The target is a bacterial PadR family transcriptional regulator.

Target sequence: MSGKGLGDLERLALLAVLRLGDQAYAVSVRREIAEHTGRAASRGAVFVTLDRLERKGYLRSHMSEPTPERGGKAKRMFQVQASGIEALSTSLREIRELTRGLQVEGLPEWATS

Starting nanobody, numbered sequentially along its chain: QVQLVESGGGSVQAGGSLRLSCVASGDTSSIFAMGWFRQAPGKEREGVAALMPANKFAYYADSVKGRFTVSLDNAKNTVYLQMNSLKPEDTALYYCAAADLPSVDLLDQEAYDYWGQGTQVTVSA

In silico complex, binder last:
């Protein structure tokens, strides 16, 4: 068992990197979070979160090759590591177990099933 | 609550091809991964191929790499297993499975929560 849980933005960022596959960099991660959750995290918050996740060993990064579409600028691309998958799975399981069977007015059926 | 229905099994001679289909229904938006497993008589069920719908990354058992391809049609909630260059050793009951949580090993049956009924594939010499 890990002695540390994922923060809220850390969980969202890990999920976003997984969803993006080989297209995950700070701008695309921020956009993915906003589009799927409506959460408008700042550029700085996302950058700090991605950097912290890499320092924890949950992400790895590399510089992409420049492309004409991006003005010839390389981007720091992220990939989730096995330890990050494990941390994410643990976090999501904890949420699932505490919401399982919960009957609260205003919670949709999909959230508690 | 995810329901899975396989189809496309059958008999084929060695060297032949088959394409299996698995249609997912129910709460499919929660699916993290879909996998194909197989069980030959007297053997344990083993992972064959898996795919993550969000990014379409695919994973294969060594025994099928280069011969089998897993793919996804998001519009139809259908995952396919294209099986080429079939061998008698590929004879098995093939199952579709779905997981709603991430896992390090997507070819491990313990990663999966939902299972189809299976479709038989028989490869004759």
């Amino acid at each position: 068992m890990s002695g540390k849980g994922l923060g809220d933005l850390e969980r969202l960022a890990l999920l976003a990197v997984l969803r993006l596959g080989d297209q995950a960099y700070a701008v695309s991660v921020r956009r993915e979070i906003a589009e799927h959750t409506g959460r408008a995290a700042s550029r700085g918050a996302v950058f700090v979160t991605l950097d912290r996740l890499e320092r924890k060993g949950y992400l790895r990064s590399h510089m992409s090759e420049p492309t004409p579409e991006r003005g010839g600028k390389a981007k720091r691309m992220f990939q989730v590591q096995a330890s990050g998958i494990e941390a994410l799975s643990t976090s999501l399981r904890e949420i699932r177990e505490l919401t399982r069977g919960l009957q609260v007015e205003g919670l949709p059926e999909w959230a508690t099933s | 609550q995810v329901q899975l229905v396989e189809s496309g099994g059958g008999s084929v001679q060695a060297g032949g091809s088959l394409r299996l289909s698995c249609v997912a229904s129910g709460d499919t938006s929660s699916i993290f991964a879909m996998g194909w497993f197989r069980q030959a008589p007297g053997k344990e069920r083993e992972g064959v191929a898996a795919l993550m719908p969000a990014n379409k990354f695919a994973y294969y058992a060594d025994s099928v790499k280069g011969r089998f391809t897993v793919s996804l049609d998001n519009a139809k909630n259908t995952v396919y297993l294209q099986m080429n260059s079939l061998k008698p050793e590929d004879t098995a009951l093939y199952y579709c499975a779905a997981a709603d949580l991430p896992s390090v090993d997507l070819l491990d049956q313990e990663a999966y929560d939902y299972w189809g009924q299976g479709t038989q594939v028989t490869v004759s010499a």

All structures and changes in binding described here came from computation, not from experiment.

The first variant changed the binder's CDR3 with Asp100Phe, Leu101Asn, Pro102Ala and Ser103Gly. Asp100 had formed a salt bridge with the target's Arg96, and Leu101 had rested on its Leu92, Arg93 and Arg96. Pro102 had met target Leu88 and Leu92 and made a backbone hydrogen bond to Ser89, while Ser103 grazed Ile85. Predicted affinity fell sharply, and the starting design remained the reference. No reliable pose emerged, plausibly because the loop lost charge pairing, nonpolar surface and stiffness together.

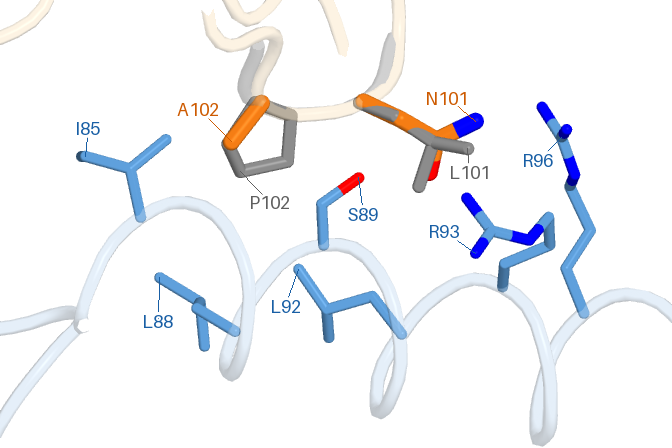
Pro102Ala and Leu101Asn on the earlier pose near target Leu88, Leu92 and Arg96, with old side chains gray, new ones orange and target residues blue. Throughout, dashed lines are the polar contacts of just the one model drawn; the description keeps to bonds found in a majority of the models.

Phe57Gly removed a CDR2 ring that lay against target Gly21, and Asp100Glu lengthened the acid paired with target Arg96. The modelled interaction got stronger, making this the reference. Gly57 had no lasting contact, while Glu100 kept the salt bridge. The longer acid may reach the arginine more comfortably, though either edit could explain the gain.

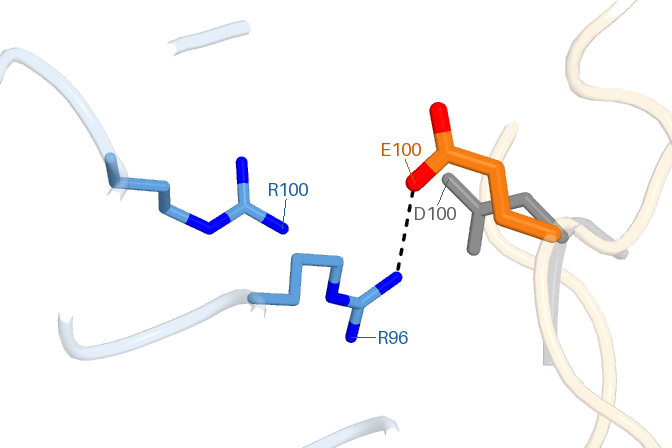
Asp100Glu beside the target's Arg96 and Arg100.

Next came Asp27Asn, Leu101Trp, Pro102Met and Ser103Thr. Asp27 in CDR1 had brushed target Ser113, and the other three had lined the target's helix from Ile85 to Arg96, with Pro102 also reaching Leu18. The set was computed to be very unfavorable and was dropped. The complex could not be modelled reliably; tryptophan may be too bulky here, and methionine cannot constrain a backbone as proline does.

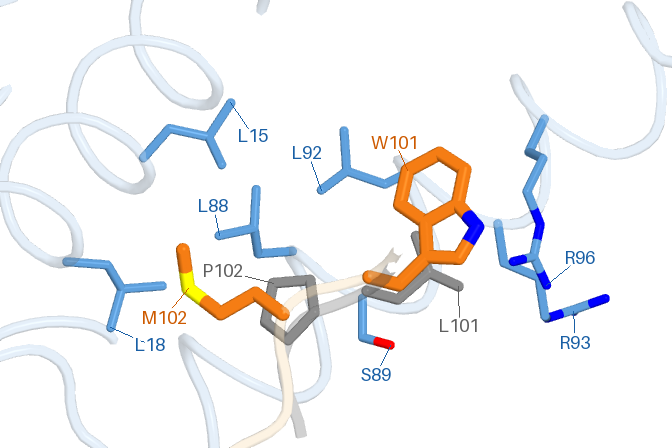
Leu101Trp and Pro102Met on the earlier pose, near target Leu18, Leu92 and Arg96.

Phe32Trp enlarged the CDR1 ring on target Leu18, and Glu100Arg reversed the charge facing target Arg96. With them came Ser103Asn, at the edge of target Ile85, and Val104Ala, where valine had covered Ala82 and Ile85. The variant was expected to reduce affinity greatly, so the reference stood. Its placement was uncertain, but repulsion between arginines is one reasonable suspect.

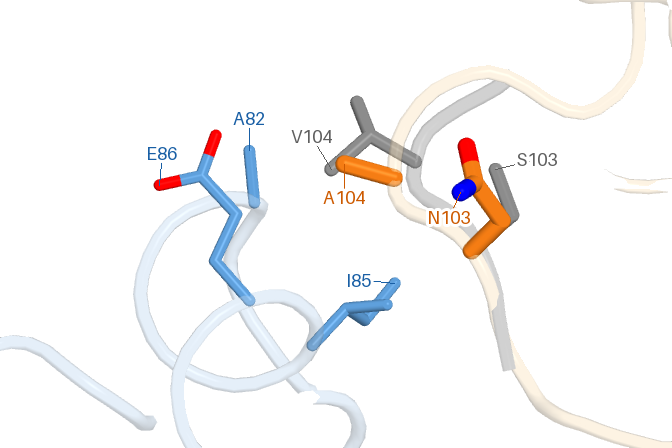
Val104Ala and Ser103Asn with target Ala82, Ile85 and Glu86.

Ala54Lys altered a CDR2 residue resting on target Arg19. Glu100Thr, Leu101Met and Val104Thr accompanied it, replacing the partner of target Arg96 and the side chains on Leu92 and Ile85. This combination was predicted to be very harmful and was discarded. No dependable pose resulted. Lysine may repel Arg19, and threonine can neither form a salt bridge nor match valine's nonpolar surface.

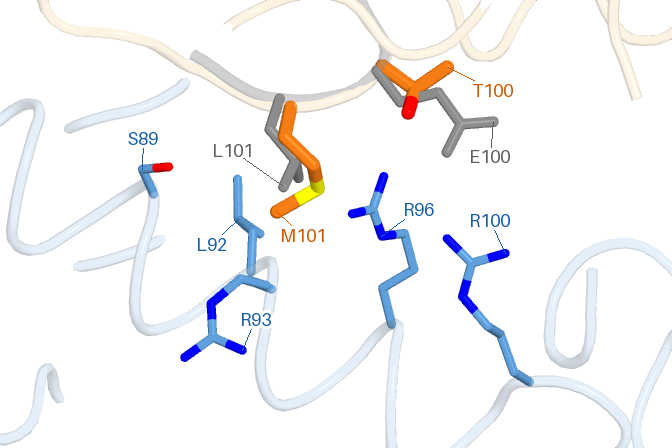
Leu101Met and Glu100Thr on the earlier pose, near target Leu92, Arg93 and Arg96.

Gly57Lys added a side chain where the binder had no stable contact, and Ser103Ala removed a hydroxyl that skirted target Ile85. Predicted affinity rose, and both edits entered the reference. Lys57 found no partner, and Ala103 still only grazed Ile85. A methyl may suit that nonpolar neighbor, but the contacts do not explain the gain.

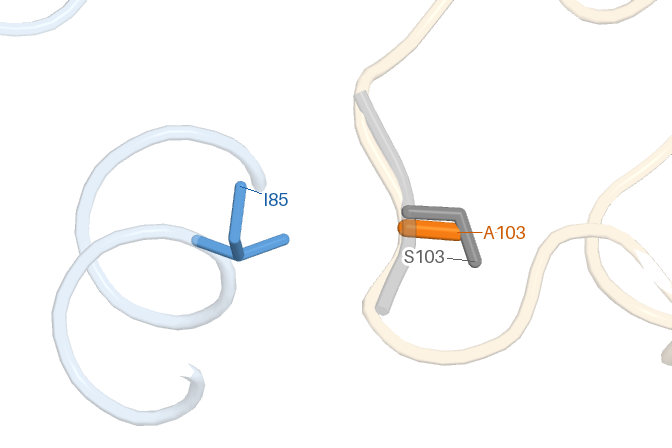
Ser103Ala beside target Ile85.

Another variant combined Met52Ile and Lys56Gly in CDR2 with Leu101Ile and Ala111Lys in CDR3. Met52 had brushed target Leu18, Leu101 had lain on Leu92, Arg93 and Arg96, and the other two had no regular partner. The edits were computed to be favorable and were carried forward. Ile101 kept leucine's contacts and added target Ser89, Lys111 just reached Arg93, and positions 52 and 56 stayed clear. Isoleucine's branching may fit the helix better, although its effect was not isolated.

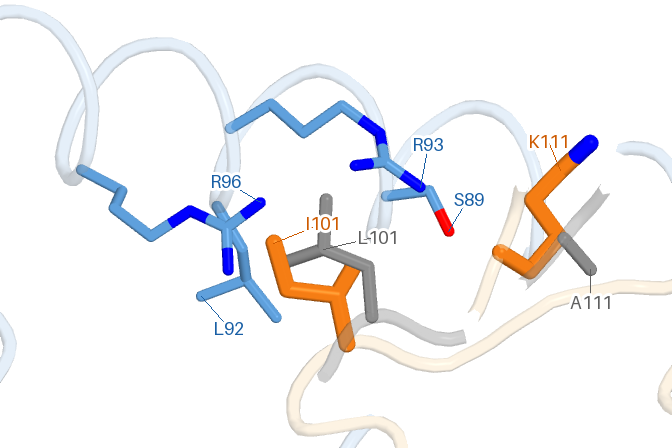
Leu101Ile and Ala111Lys with target Ser89, Leu92, Arg93 and Arg96.

Ile101Leu and Lys111Ala reverted the residues meeting the helix around target Arg93, while Ala103Thr and Val104Ala changed those beside Ile85 and Ala82. The modelled interaction got far weaker, and the reference was kept. No trustworthy pose was found. Since earlier references had accommodated Leu101 and Ala111, suspicion falls more on crowding at 103 and lost packing at 104.

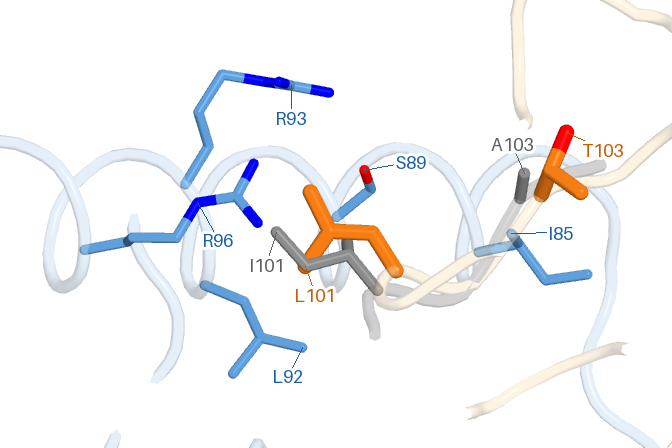
Ile101Leu and Ala103Thr with target Ile85, Ser89 and Leu92.

Ser30Gly in CDR1, Ala58Thr in CDR2, and Ala99Leu and Leu106Met in CDR3 all changed residues without a persistent target contact. Together they were expected to enhance affinity, and the variant became the reference. The new residues gained no such contact either, and the binder's Pro102 lost its packing on target Leu88 and Leu92. The contacts leave the gain unexplained; an effect on loop shape is possible.

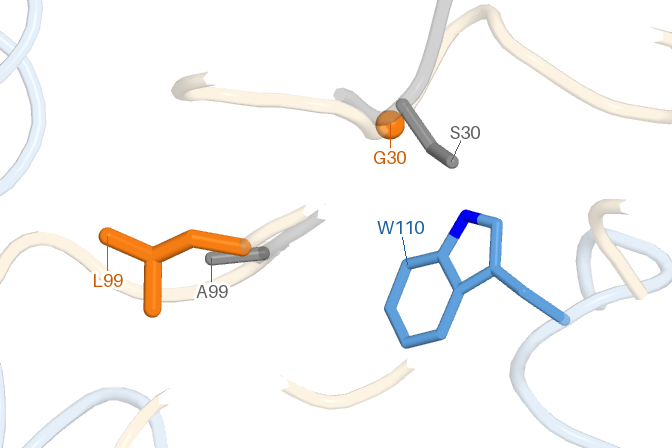
Ser30Gly and Ala99Leu, shown with target Trp110.

Phe32Leu and Pro102Lys replaced residues lying on target Leu18, and Ile101Leu changed the one spanning Ser89 to Arg96. Asn55Leu removed a CDR2 amide that hydrogen-bonded to the backbone of target Leu18 and rested on Gly21. Predicted affinity dropped steeply, and none was kept. With no reliable pose, one can only infer that the lost hydrogen bond or a charge in a nonpolar patch contributed.

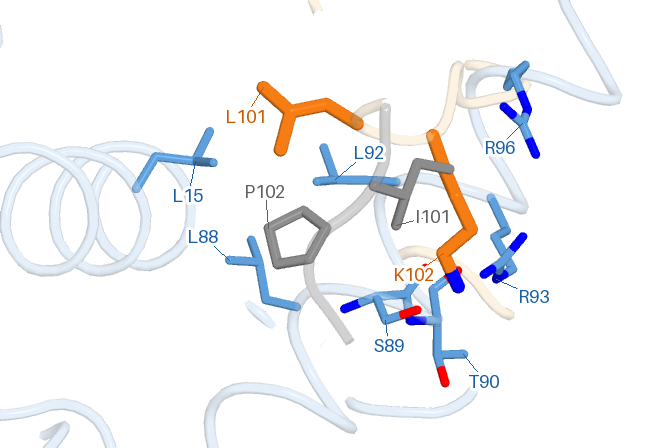
Ile101Leu and Pro102Lys on the earlier pose, near target Leu88, Ser89 and Leu92.

Pro53Val in CDR2 and Gln109Pro in CDR3 involved residues that did not regularly meet the target. The pair was predicted to be harmless but no improvement, so the reference stayed. Neither new residue engaged the target, and the binder's Asn55 lost its packing on target Gly21, which suggests that this contact is dispensable.

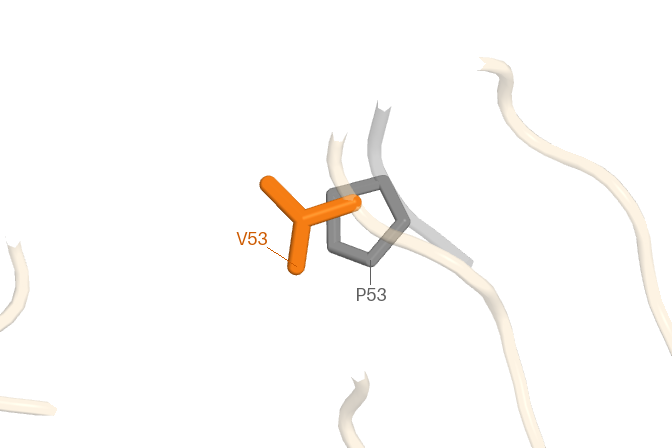
Pro53Val, with no target residue close enough to draw.

Val104Ile enlarged the side chain on target Ala82, Ile85 and Glu86, and Asp113Gln neutralized another CDR3 acid that had been paired with target Arg96. The variant was computed to be unfavorable and was set aside. Ile104 kept valine's partners, but Gln113 only brushed Arg96. The missing salt bridge probably outweighed new packing of binder Asp27 on target Trp110 and binder Pro102 on target Leu92.

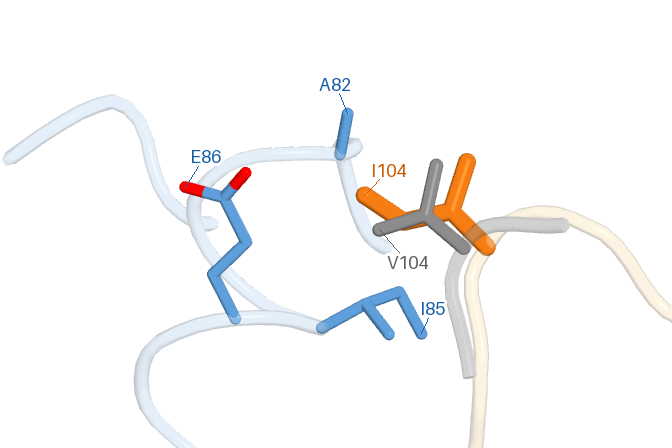
Val104Ile against target Ala82, Ile85 and Glu86.

Gln109Pro returned with Glu110Ser, both at CDR3 positions lacking a stable target contact. Predicted affinity was essentially unchanged, as was the reference. The new residues also stayed off the target, so this stretch seems tolerant, even of losing an acid.

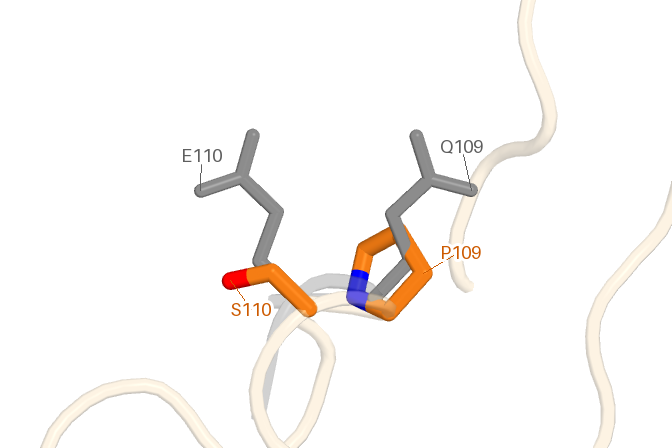
Gln109Pro and Glu110Ser, with no target residue near enough to show.

Phe32Val shrank the side chain on target Leu18, and Asp113Asn took the charge from a partner of target Arg96. The pair was expected to reduce affinity severely and was not adopted. Neither new residue held a contact, and the binder's Ile101 slipped off Arg96, although its Pro102 regained target Leu88 and Leu92. Valine is probably too short to reach Leu18, and an amide is a poor substitute for an acid beside arginine.

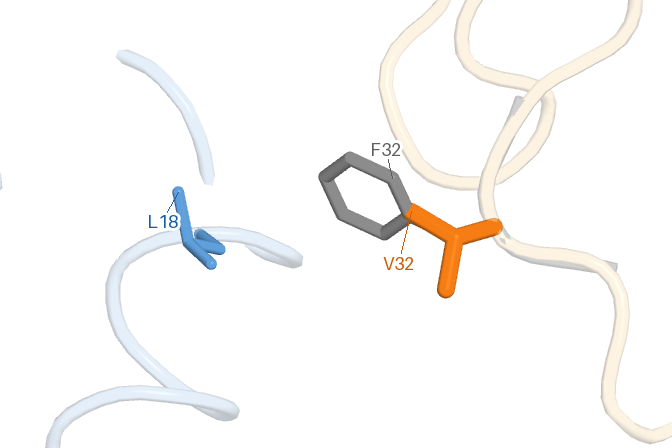
Phe32Val with target Leu18.

Phe32Met, Ala54Pro and Asn55Gln changed the residues meeting target Leu18, Arg19 and Gly21, while Lys111Thr changed one that by then had no consistent contact. They were predicted to be very harmful, leaving the reference in place. The pose was unreliable. Proline may distort CDR2, and glutamine may overshoot the backbone that asparagine reached.

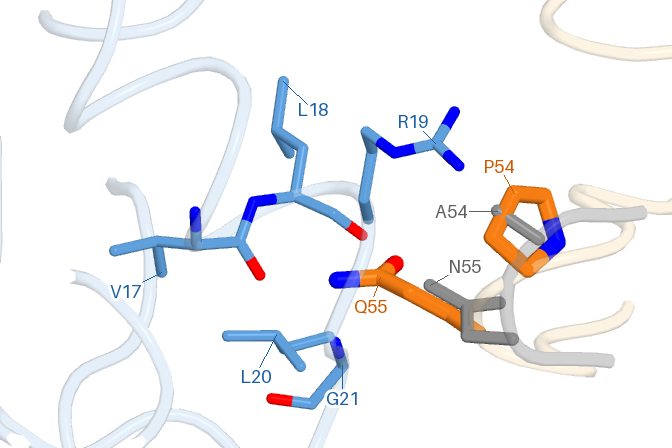
Asn55Gln and Ala54Pro on the earlier pose, near target Leu18, Arg19 and Gly21.

Ala103Met enlarged the residue skirting target Ile85, and Val104Ala trimmed the one covering Ala82, Ile85 and Glu86. The modelled interaction weakened, and the edits were dropped. Met103 still only grazed Ile85, and Ala104 retained Ile85 alone. Binder Pro102 gained packing on target Leu88, and binder Lys111 on target Arg93, but apparently these could not replace the surface valine had covered.

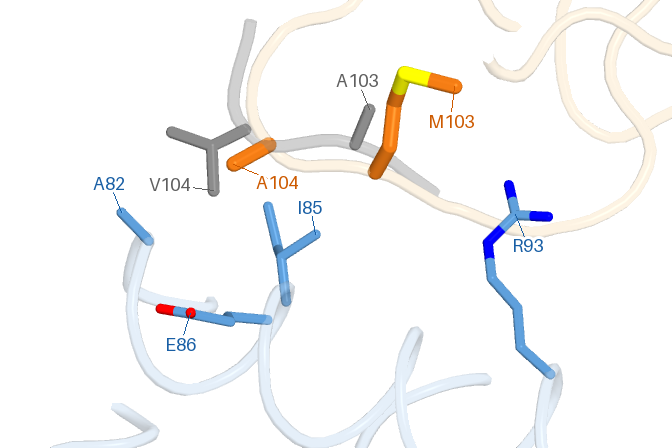
Val104Ala and Ala103Met with target Ala82, Ile85, Glu86 and Arg93.

Asn55Trp, Pro102Asn, Ala103Leu and Asp113Asn replaced, in turn, the hydrogen bond to target Leu18, packing on that leucine, a light touch on Ile85 and a salt bridge to Arg96. The variant was computed to be highly unfavorable and was discarded. No credible pose emerged, perhaps because separate anchors were disturbed at once.

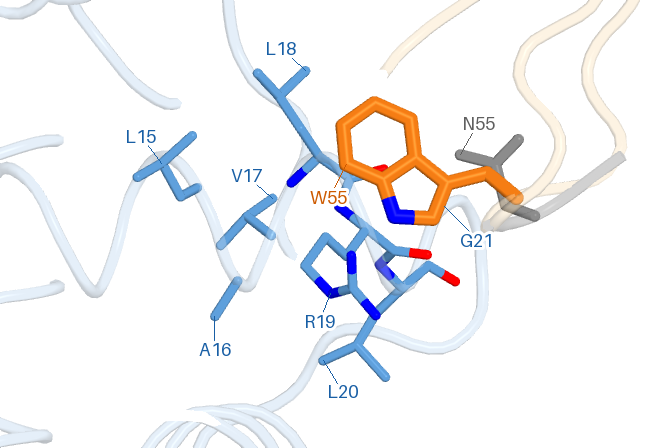
Asn55Trp on the earlier pose, near target Leu18, Arg19 and Gly21.

The best design was therefore the reference established by Ser30Gly, Ala58Thr, Ala99Leu and Leu106Met. It also carried Met52Ile, Lys56Gly, Phe57Lys, Asp100Glu, Leu101Ile, Ser103Ala and Ala111Lys. Its predicted affinity was far above that of the start, with moderate confidence in the modelled interface.

Final sequence: QVQLVESGGGSVQAGGSLRLSCVASGDTSGIFAMGWFRQAPGKEREGVAALIPANGKTYYADSVKGRFTVSLDNAKNTVYLQMNSLKPEDTALYYCAALEIPAVDMLDQEKYDYWGQGTQVTVSA

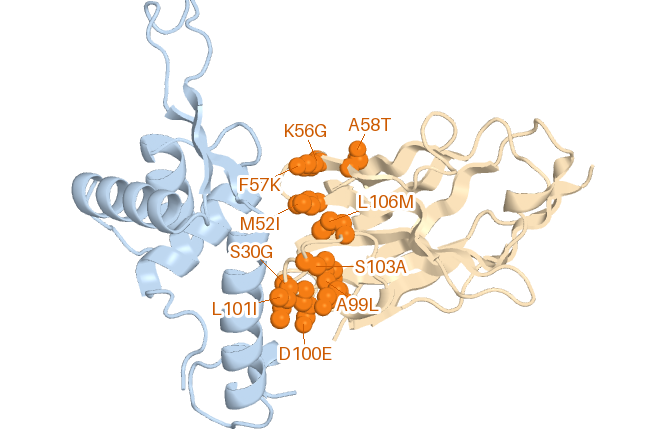
The final complex, with the target pale blue, the binder pale orange and side chains that differ from the start as orange spheres.

Because edits always came in groups, the preferences at single positions remain inferences. Along the target's helix, the predictions favored acids at binder positions 100 and 113, both paired with Arg96, and a branched nonpolar residue at 101, with isoleucine covering Ser89, Leu92, Arg93 and Arg96. They also favored a small alanine at 103 and valine at 104 against target Ala82, Ile85 and Glu86. Around target Leu18, they favored the binder's Phe32 and Pro102 for packing and Asn55 for the backbone hydrogen bond, with a small Ala54 against target Arg19.

The changes to avoid, on these predictions, are removing or reversing either acid's charge, shrinking Val104, adding bulk at 103, and replacing Phe32, Ala54, Asn55 or Pro102.